# A helical minibinder against ribosomal protein uL18

A phenylalanine juts from a β-strand of the target, large ribosomal subunit protein uL18 from Silvanigrellales, among glutamines, aliphatic side chains and charged loops. The starting binder, 73 residues long, laid two helices across this surface. All structures and outcomes here were computed rather than measured, so each verdict on binding is a prediction from a modelled interface.

Target: MYRLINRKRIRQLRKMRFWRRRSSDLTKPRLCIFKSNRHIQAQVIDDVKGIVVACASSIEADMKSTGLRGKTMALKVGSLVAERAKNAGVSSVVFDRNGFTYHGRVQVLADSAREAGLQF

Starting binder: DPLEEFLEVYEEALKGASTLEDFDFALKTFEDARYYMIAALESGYSEEEKKKYMEKLEKIRKEIKEKLLKKAQ

Folding the sequences together gives this model.
């Protein structure tokens, strides 16, 4: 209730801060994070072309069949999105937390993506 | 093809047994990505490509929304 409203407002302010700071290389795709209590998703977005270059999500049938949850699922999503991005020819991105704080599942996903070869 | 891979995420989500929360997350993440892509499409694509992308995106968005509404009943 009140906590949910506050979290939405705080996240929106963090999204605005990201866009204000993004200045030097708009041609780089961004690795953008989405999460809810039960799900996590990462998208690599090419803002110039207006296309999602790679995506990995806990909602995929293959991901749901693993039975993984929490940080373990975040690790697999991060590894998978990095693999798909590299297969699409993208190895360097700008990390976009999409207003979420950098800890927990978000941090695990990011670390996993770096381990899999994405540079950011 | 990155567009086909992106769409496959949601096509796979639509095929499986899924909860209200699954479809809610799918719709929200789809709409948020679509929001960013619409802004970029206006600056970088041919009209033919834009139409093709928009038709595919709209078809999947409608399907997710229909599933979500059915689950909410």
């Amino acid at each position: 209730m009140y906590r949910l409203i506050n979290r939405k407002r705080i996240r929106q302010l963090r999204k605005m801060r990201f866009w204000r700071r993004r200045s030097s290389d708009l041609t780089k795709p961004r690795l953008c994070i989405f999460k809810s209590n039960r799900h996590i998703q990462a998208q690599v977005i090419d803002d110039v072309k207006g296309i999602v270059v790679a995506c990995a999500s806990s909602i995929e049938a293959d991901m749901k069949s693993t039975g993984l949850r929490g940080k373990t699922m975040a690790l697999k999503v991060g590894s998978l999105v990095a693999e798909r991005a590299k297969n699409a020819g993208v190895s360097s991105v700008v990390f976009d937390r999409n207003g979420f704080t950098y800890h927990g599942r978000v941090q695990v996903l990011a670390d996993s993506a770096r381990e899999a070869g994405l540079q950011f | 093809d990155p567009l086909e891979e992106f769409l496959e995420v949601y096509e796979e989500a639509l095929k499986g047994a899924s909860t209200l929360e699954d479809f809610d997350f799918a719709l929200k993440t789809f709409e948020d990505a679509r929001y960013y892509m619409i802004a970029a499409l206006e600056s970088g694509y041919s009209e033919e490509e834009k139409k093709k992308y928009m038709e595919k995106l709209e078809k999947i968005r409608k399907e997710i929304k229909e599933k979500l509404l059915k689950k909410a009943q």

Each variant was compared with the template, meaning the best design so far. Swaps always name binder residues.

## Helix 1 and the central strands

The first swap, E12→K, replaced a helix 1 glutamate that only grazed target A61. Predicted binding improved, and the variant became the template. The lysine lay against target E60, made a backbone hydrogen bond with A61 and formed a salt bridge with D62. A positive charge probably suited this acidic patch enough to offset nearby target R84.

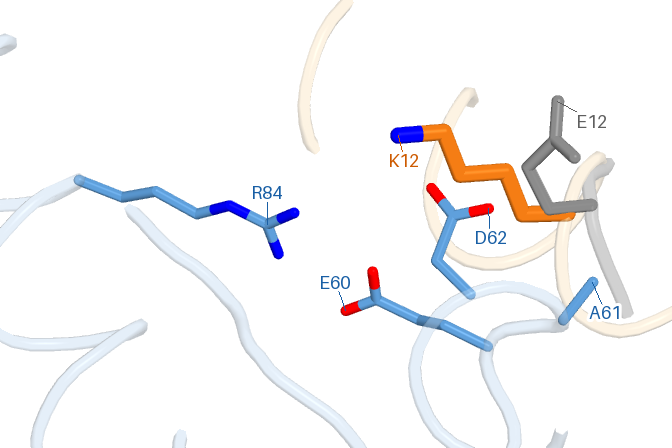
E12→K, with the old side chain gray, the new one orange, and target E60, A61, D62 and R84 blue. Here and below, any dashes link polar atoms that lie close in one sampled model; only those that persist from model to model count as bonds in the text.

F25→M changed the helix 2 ring that nestled among target F34, K35, S36, H39, I40, Q41 and I59. The variant came out behind in the prediction. It had no reliable pose, but flexible methionine plausibly filled this broad pocket less well.

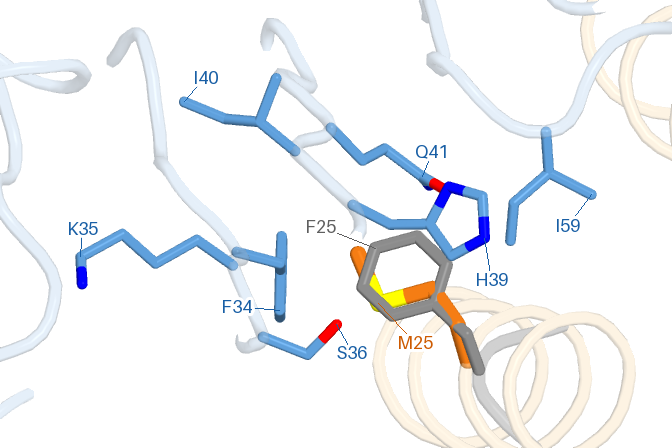
F25→M among target F34, K35, S36, H39, I40, Q41 and I59.

Y10→R/F25→E replaced the same ring along with a helix 1 tyrosine that hydrogen-bonded to target Q41 and touched I59. The modelled interaction got far weaker, with no dependable placement. Burying a charge in the pocket was a likely cost, though inseparable from losing the tyrosine.

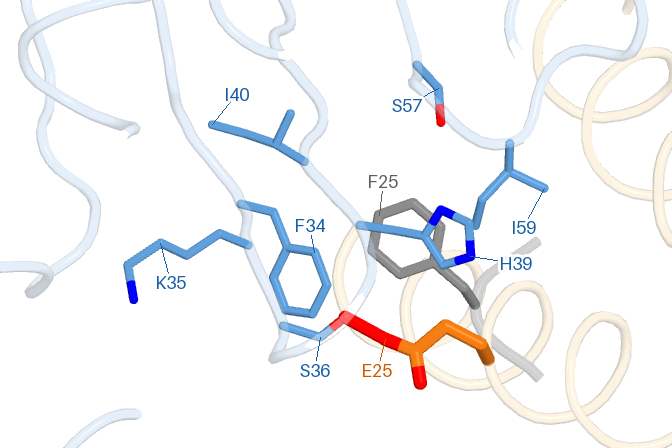
F25→E with target F34, H39, I40 and I59.

## The hydrophobic strand and its loop

P2→Y altered the start of helix 1, where proline rested on target V53. Predicted binding was essentially unchanged, and the template kept proline. Tyrosine also reached target I51 and A88, but the extra contact at this edge apparently added little.

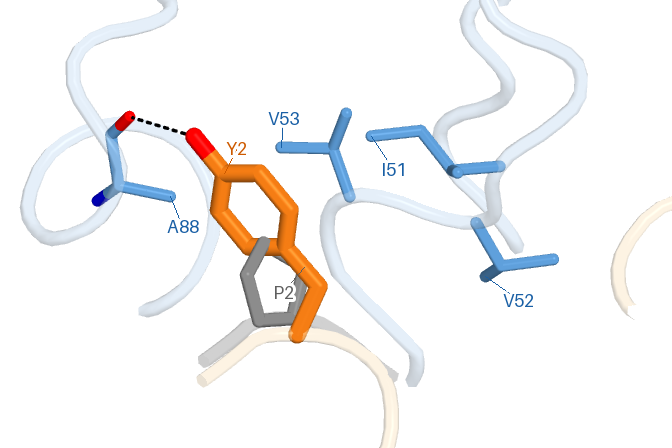
P2→Y near target I51, V52, V53 and A88.

A40→G removed a helix 2 methyl group that skimmed target K49, G50 and I51. This variant was superior by the score and was carried forward. Glycine only brushed target K49 and G50, and elsewhere binder T19 lost a hydrogen bond to target R38. Less bulk may have let the helix settle against the loop.

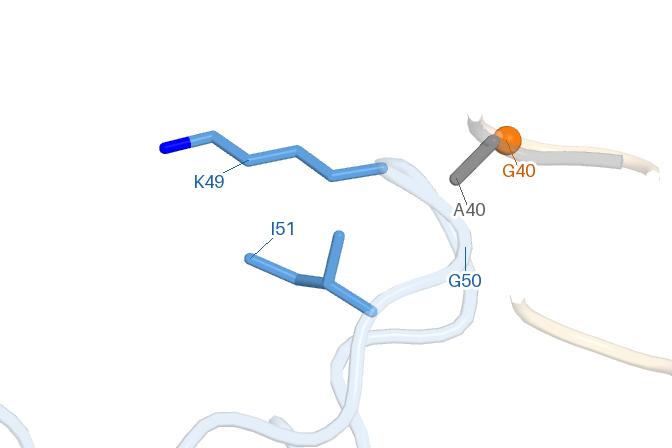
A40→G opposite target K49, G50 and I51.

## Polar contacts along helix 2

E21→Q/Y36→N changed two distant points on helix 2. Binder E21 had hydrogen-bonded to target S36 and held R38 through packing, a salt bridge and a bond to its backbone, while binder Y36 had hydrogen-bonded to target R30. Predicted binding was greatly reduced. The binder could not be placed with confidence, and either the lost charge or the shorter reach could have been responsible.

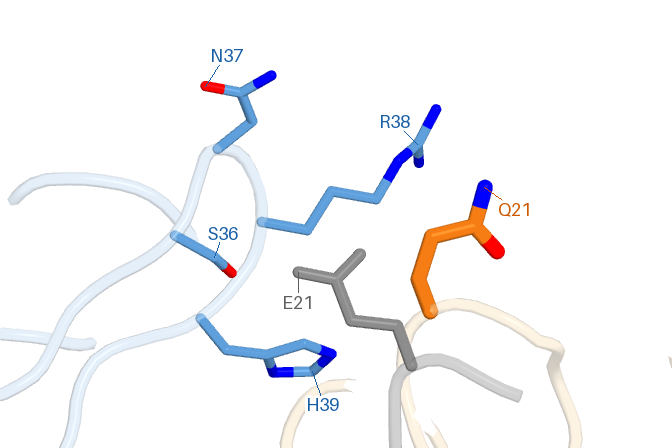
E21→Q beside target S36, N37, R38 and H39.

In A13→S/D32→N, the helix 1 alanine had touched target I59 and the helix 2 aspartate had touched target F34. The predicted effect was positive, and both swaps entered the template. Those contacts survived, and binder N32 and the T29 backbone gained hydrogen bonds to target Q43, although binder F6 and Y10 lost packing against target C55 and I59, respectively. The new bonds may explain the gain, but neither swap was tested alone.

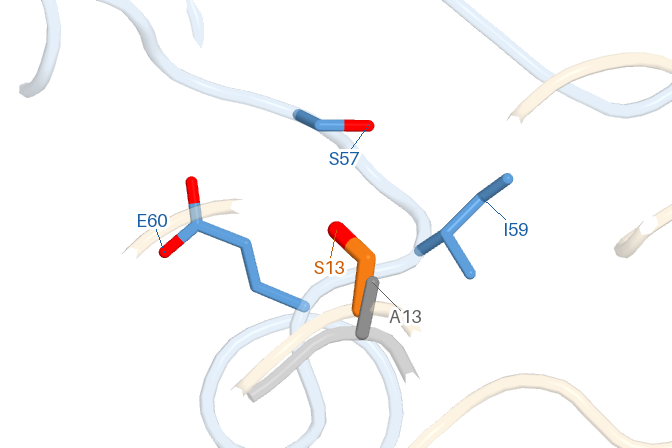
A13→S near target S57, I59 and E60.

T19→V changed a loop residue that now lacked any steady target contact. The variant came out about level in the prediction and was not retained. Valine grazed target R38 and binder D22 gained packing against target H39, seemingly too little to matter.

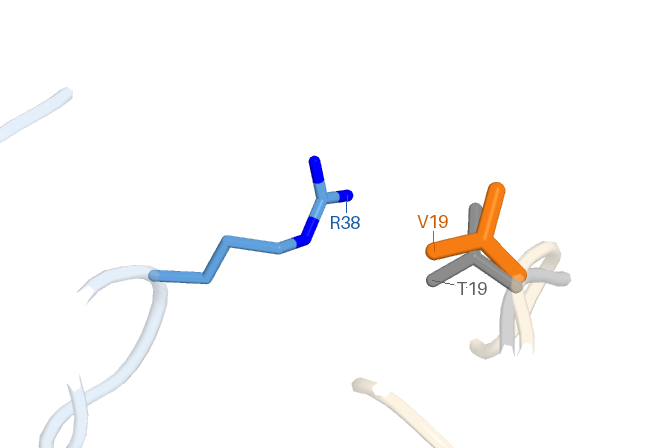
T19→V next to target R38.

D22→Q/A39→G replaced an aspartate that hydrogen-bonded to target H39 and formed a salt bridge with K64, plus a helix 2 alanine with no regular partner. It was far inferior by the score and gave no trustworthy pose. Neutralizing the aspartate would remove its charge pairing, and glycine might have loosened the helix.

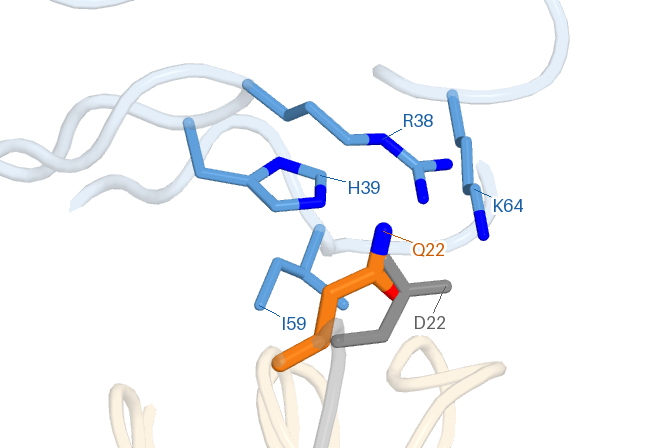
D22→Q laid onto the template's pose, with target R38, H39, I59 and K64.

## Small residues facing the target

G16→V/T29→Q enlarged two residues. Binder G16, ending helix 1, had made a backbone hydrogen bond to target K64, while binder T29 had lain against target F34 and Q41 and bonded to Q41 and Q43. The predicted effect was strongly negative. No reliable pose emerged, so crowding at either position remained only a possibility.

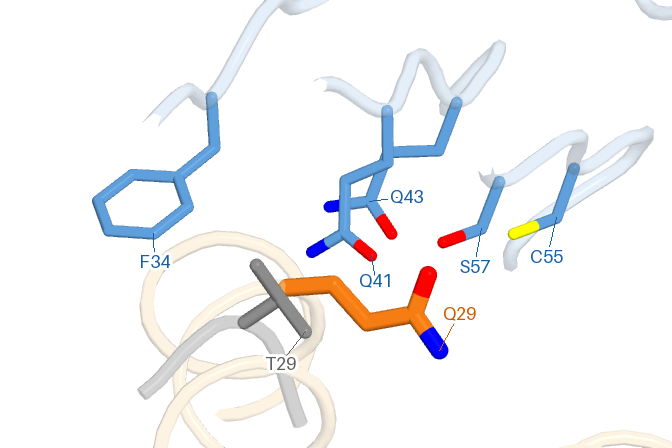
T29→Q facing target F34, Q41, Q43, C55 and S57.

S13→D/G40→A put a charge where serine touched target I59 and restored the methyl beside target K49 and G50. The variant fell far behind in the prediction, its placement uncertain. Alanine had already been the poorer choice at position 40, and aspartate near hydrophobic I59 and acidic E60 of the target probably added a penalty.

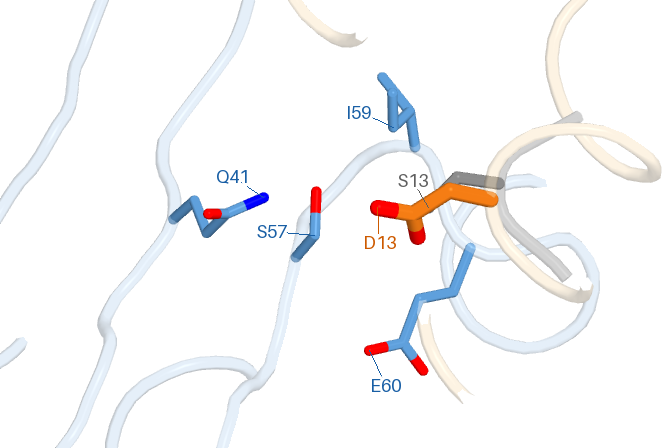
S13→D with target Q41, S57, I59 and E60.

G40→T changed only the glycine brushing target K49 and G50. The modelled interaction got weaker, even though threonine hydrogen-bonded to the backbones of both and touched target I51. These contacts did not explain the loss, but as with alanine, a side chain may have hindered close approach.

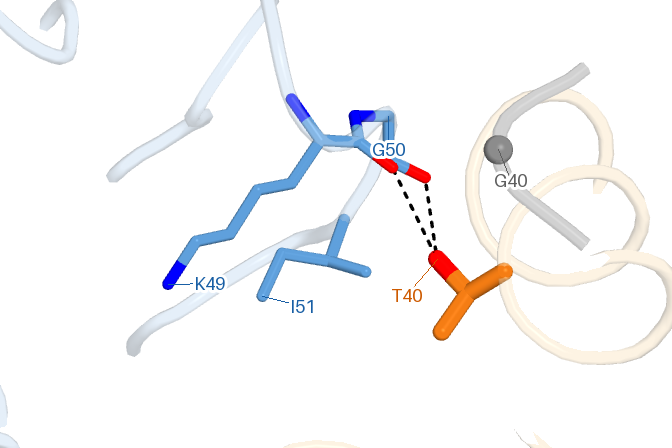
G40→T beside target K49, G50 and I51.

## The central pocket and its surroundings

F25→K placed lysine where the ring sat between target F34, H39, I59 and their neighbors. Predicted binding dropped steeply, and no pose was dependable. Together with the methionine result, this suggested a pocket that preferred an aromatic ring and tolerated charge especially poorly.

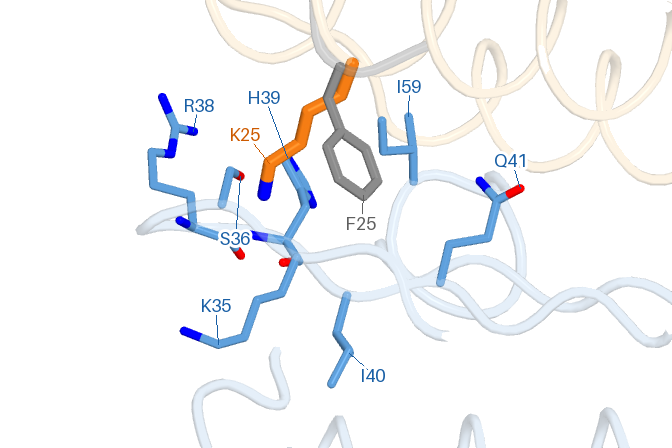
F25→K laid onto the template's pose, with target K35, S36, H39, Q41 and I59.

F23→Y/A33→G changed a helix 2 phenylalanine with no steady target contact and an alanine lightly touching target Q43 and V52. The pair came out ahead in the prediction and became the template. The contacts stayed as they were, leaving the gain unexplained and assignable to neither swap.

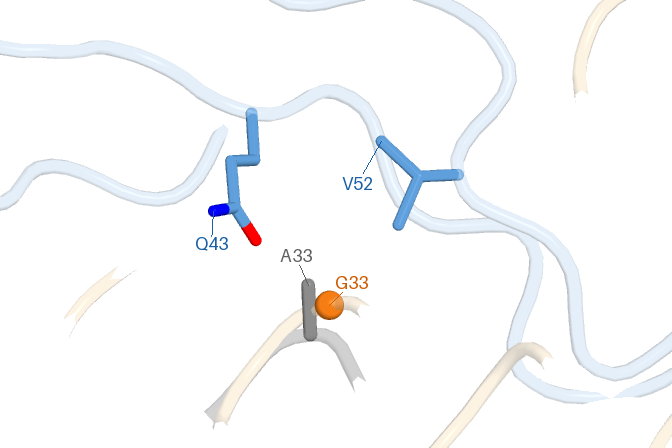
A33→G opposite target Q43 and V52.

E21→V/D22→R replaced both acids at the start of helix 2, one partnering target S36 and R38, the other H39 and K64. By the score it was far inferior, and the binder found no convincing position. Losing two salt bridges while bringing arginine toward basic residues was the likely cause.

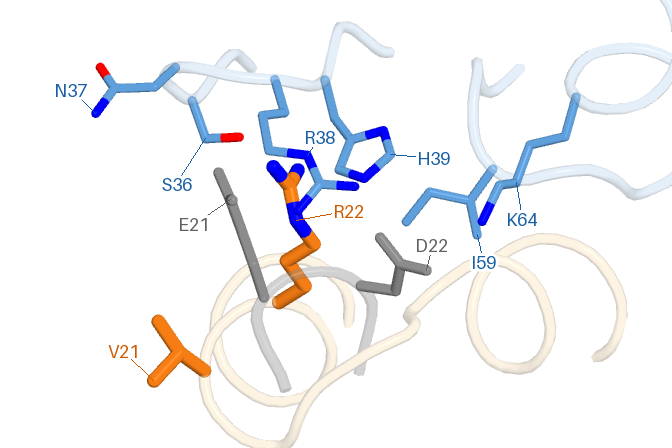
E21→V/D22→R laid onto the template's pose, with target S36, R38, H39 and K64.

K15→V/G33→N altered a helix 1 lysine that skimmed target A61 and the glycine near target Q43 and V52. The modelled interaction became much weaker. Valine packed against target A61, and asparagine bonded to Q43 and touched V52. Binder F6 regained target C55, but binder N32 lost its bond to target Q43, and binder M37 lost target I51 and V52. The larger residue at 33 may have made its contacts at its neighbors' expense.

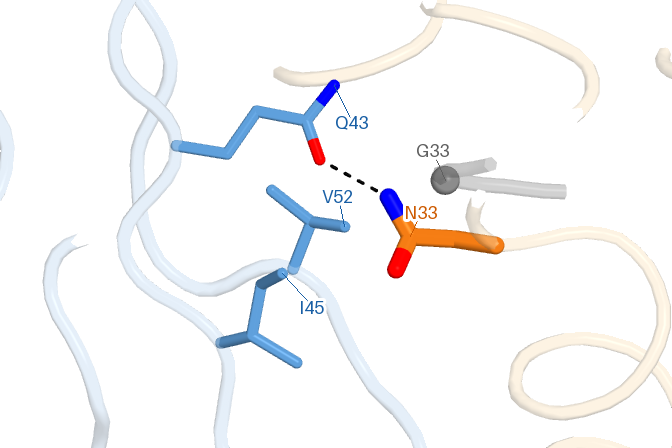
G33→N facing target Q43, I45 and V52.

## The two ends of helix 1

G16→H/E21→V replaced the glycine bonded to target K64 and the glutamate holding target S36 and R38. This variant came out far behind in the prediction. Histidine kept the backbone bond and touched target A61, while valine retained only packing against target R38. Binder Y10 and S13 gained contacts with target I59, but binder K12 lost those with target E60 and A61, along with its closeness to R84. Both the missing salt bridge and a shift in helix 1 could have contributed.

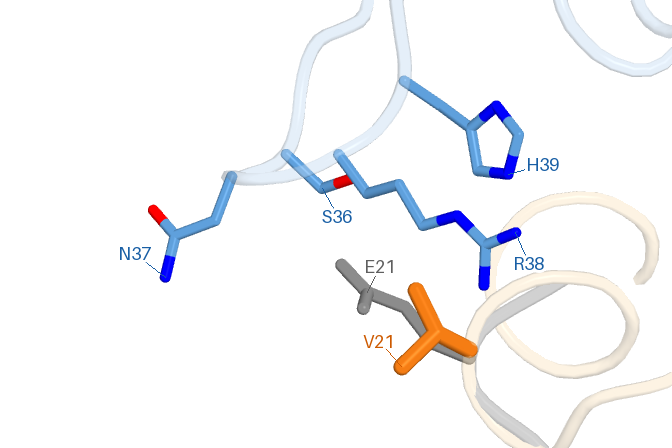
E21→V beside target S36, N37, R38 and H39.

L3→R/A39→Q changed one residue early in helix 1 and another late in helix 2, neither in steady contact with the target. Predicted binding improved, and both swaps were kept. Arginine hydrogen-bonded to the backbone of target G50 and lay against I51, while glutamine found no steady partner. The arginine's reach offered a plausible reason, although its effect was not isolated.

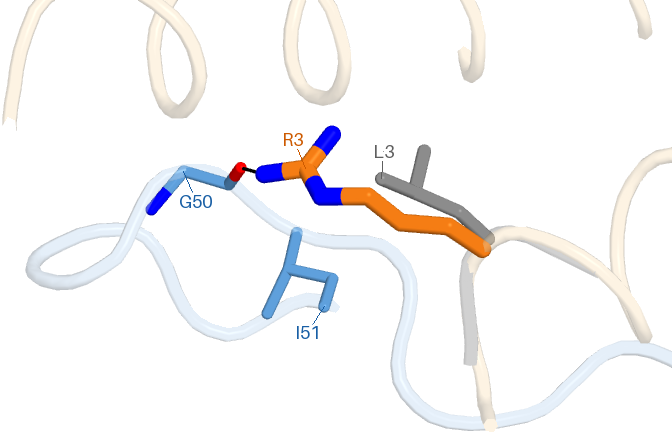
L3→R near target G50 and I51.

## The whole interface

That last variant was the best overall, far ahead of the start in the prediction and with a confidently modelled interface. It carried L3→R/E12→K/A13→S/F23→Y/D32→N/A33→G/A39→Q/A40→G.

Final binder: DPREEFLEVYEKSLKGASTLEDYDFALKTFENGRYYMIQGLESGYSEEEKKKYMEKLEKIRKEIKEKLLKKAQ

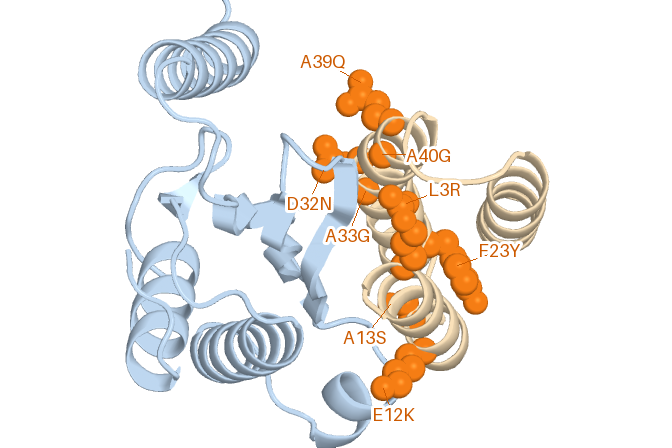
The final complex, with the target pale blue, the binder pale orange and side chains that differ from the start as orange spheres.

The predictions favored a binder centered on aromatic F25, in the pocket between target F34 and I59, with acidic E21 and D22 facing target R38 and K64. Those acids were changed only in double swaps, but every such variant fell far behind. Compact, neutral polar residues at binder 29 and 32 suited target Q41 and Q43, and lysine at 12 suited the acidic patch around target E60 and D62. In the best model, binder P2, R3, F6 and M37 covered the target's hydrophobic strand from I51 to V53, while binder Y10 and Y36 bonded to target Q41 and R30.

Close approaches favored small residues: glycine at binder 40 most clearly and, on evidence from paired swaps, glycine at 16 and 33 and serine at 13. The predictions argued against charge at 25, acid at 13, removal of the two acids, and added bulk at the tight positions, even where it brought new hydrogen bonds.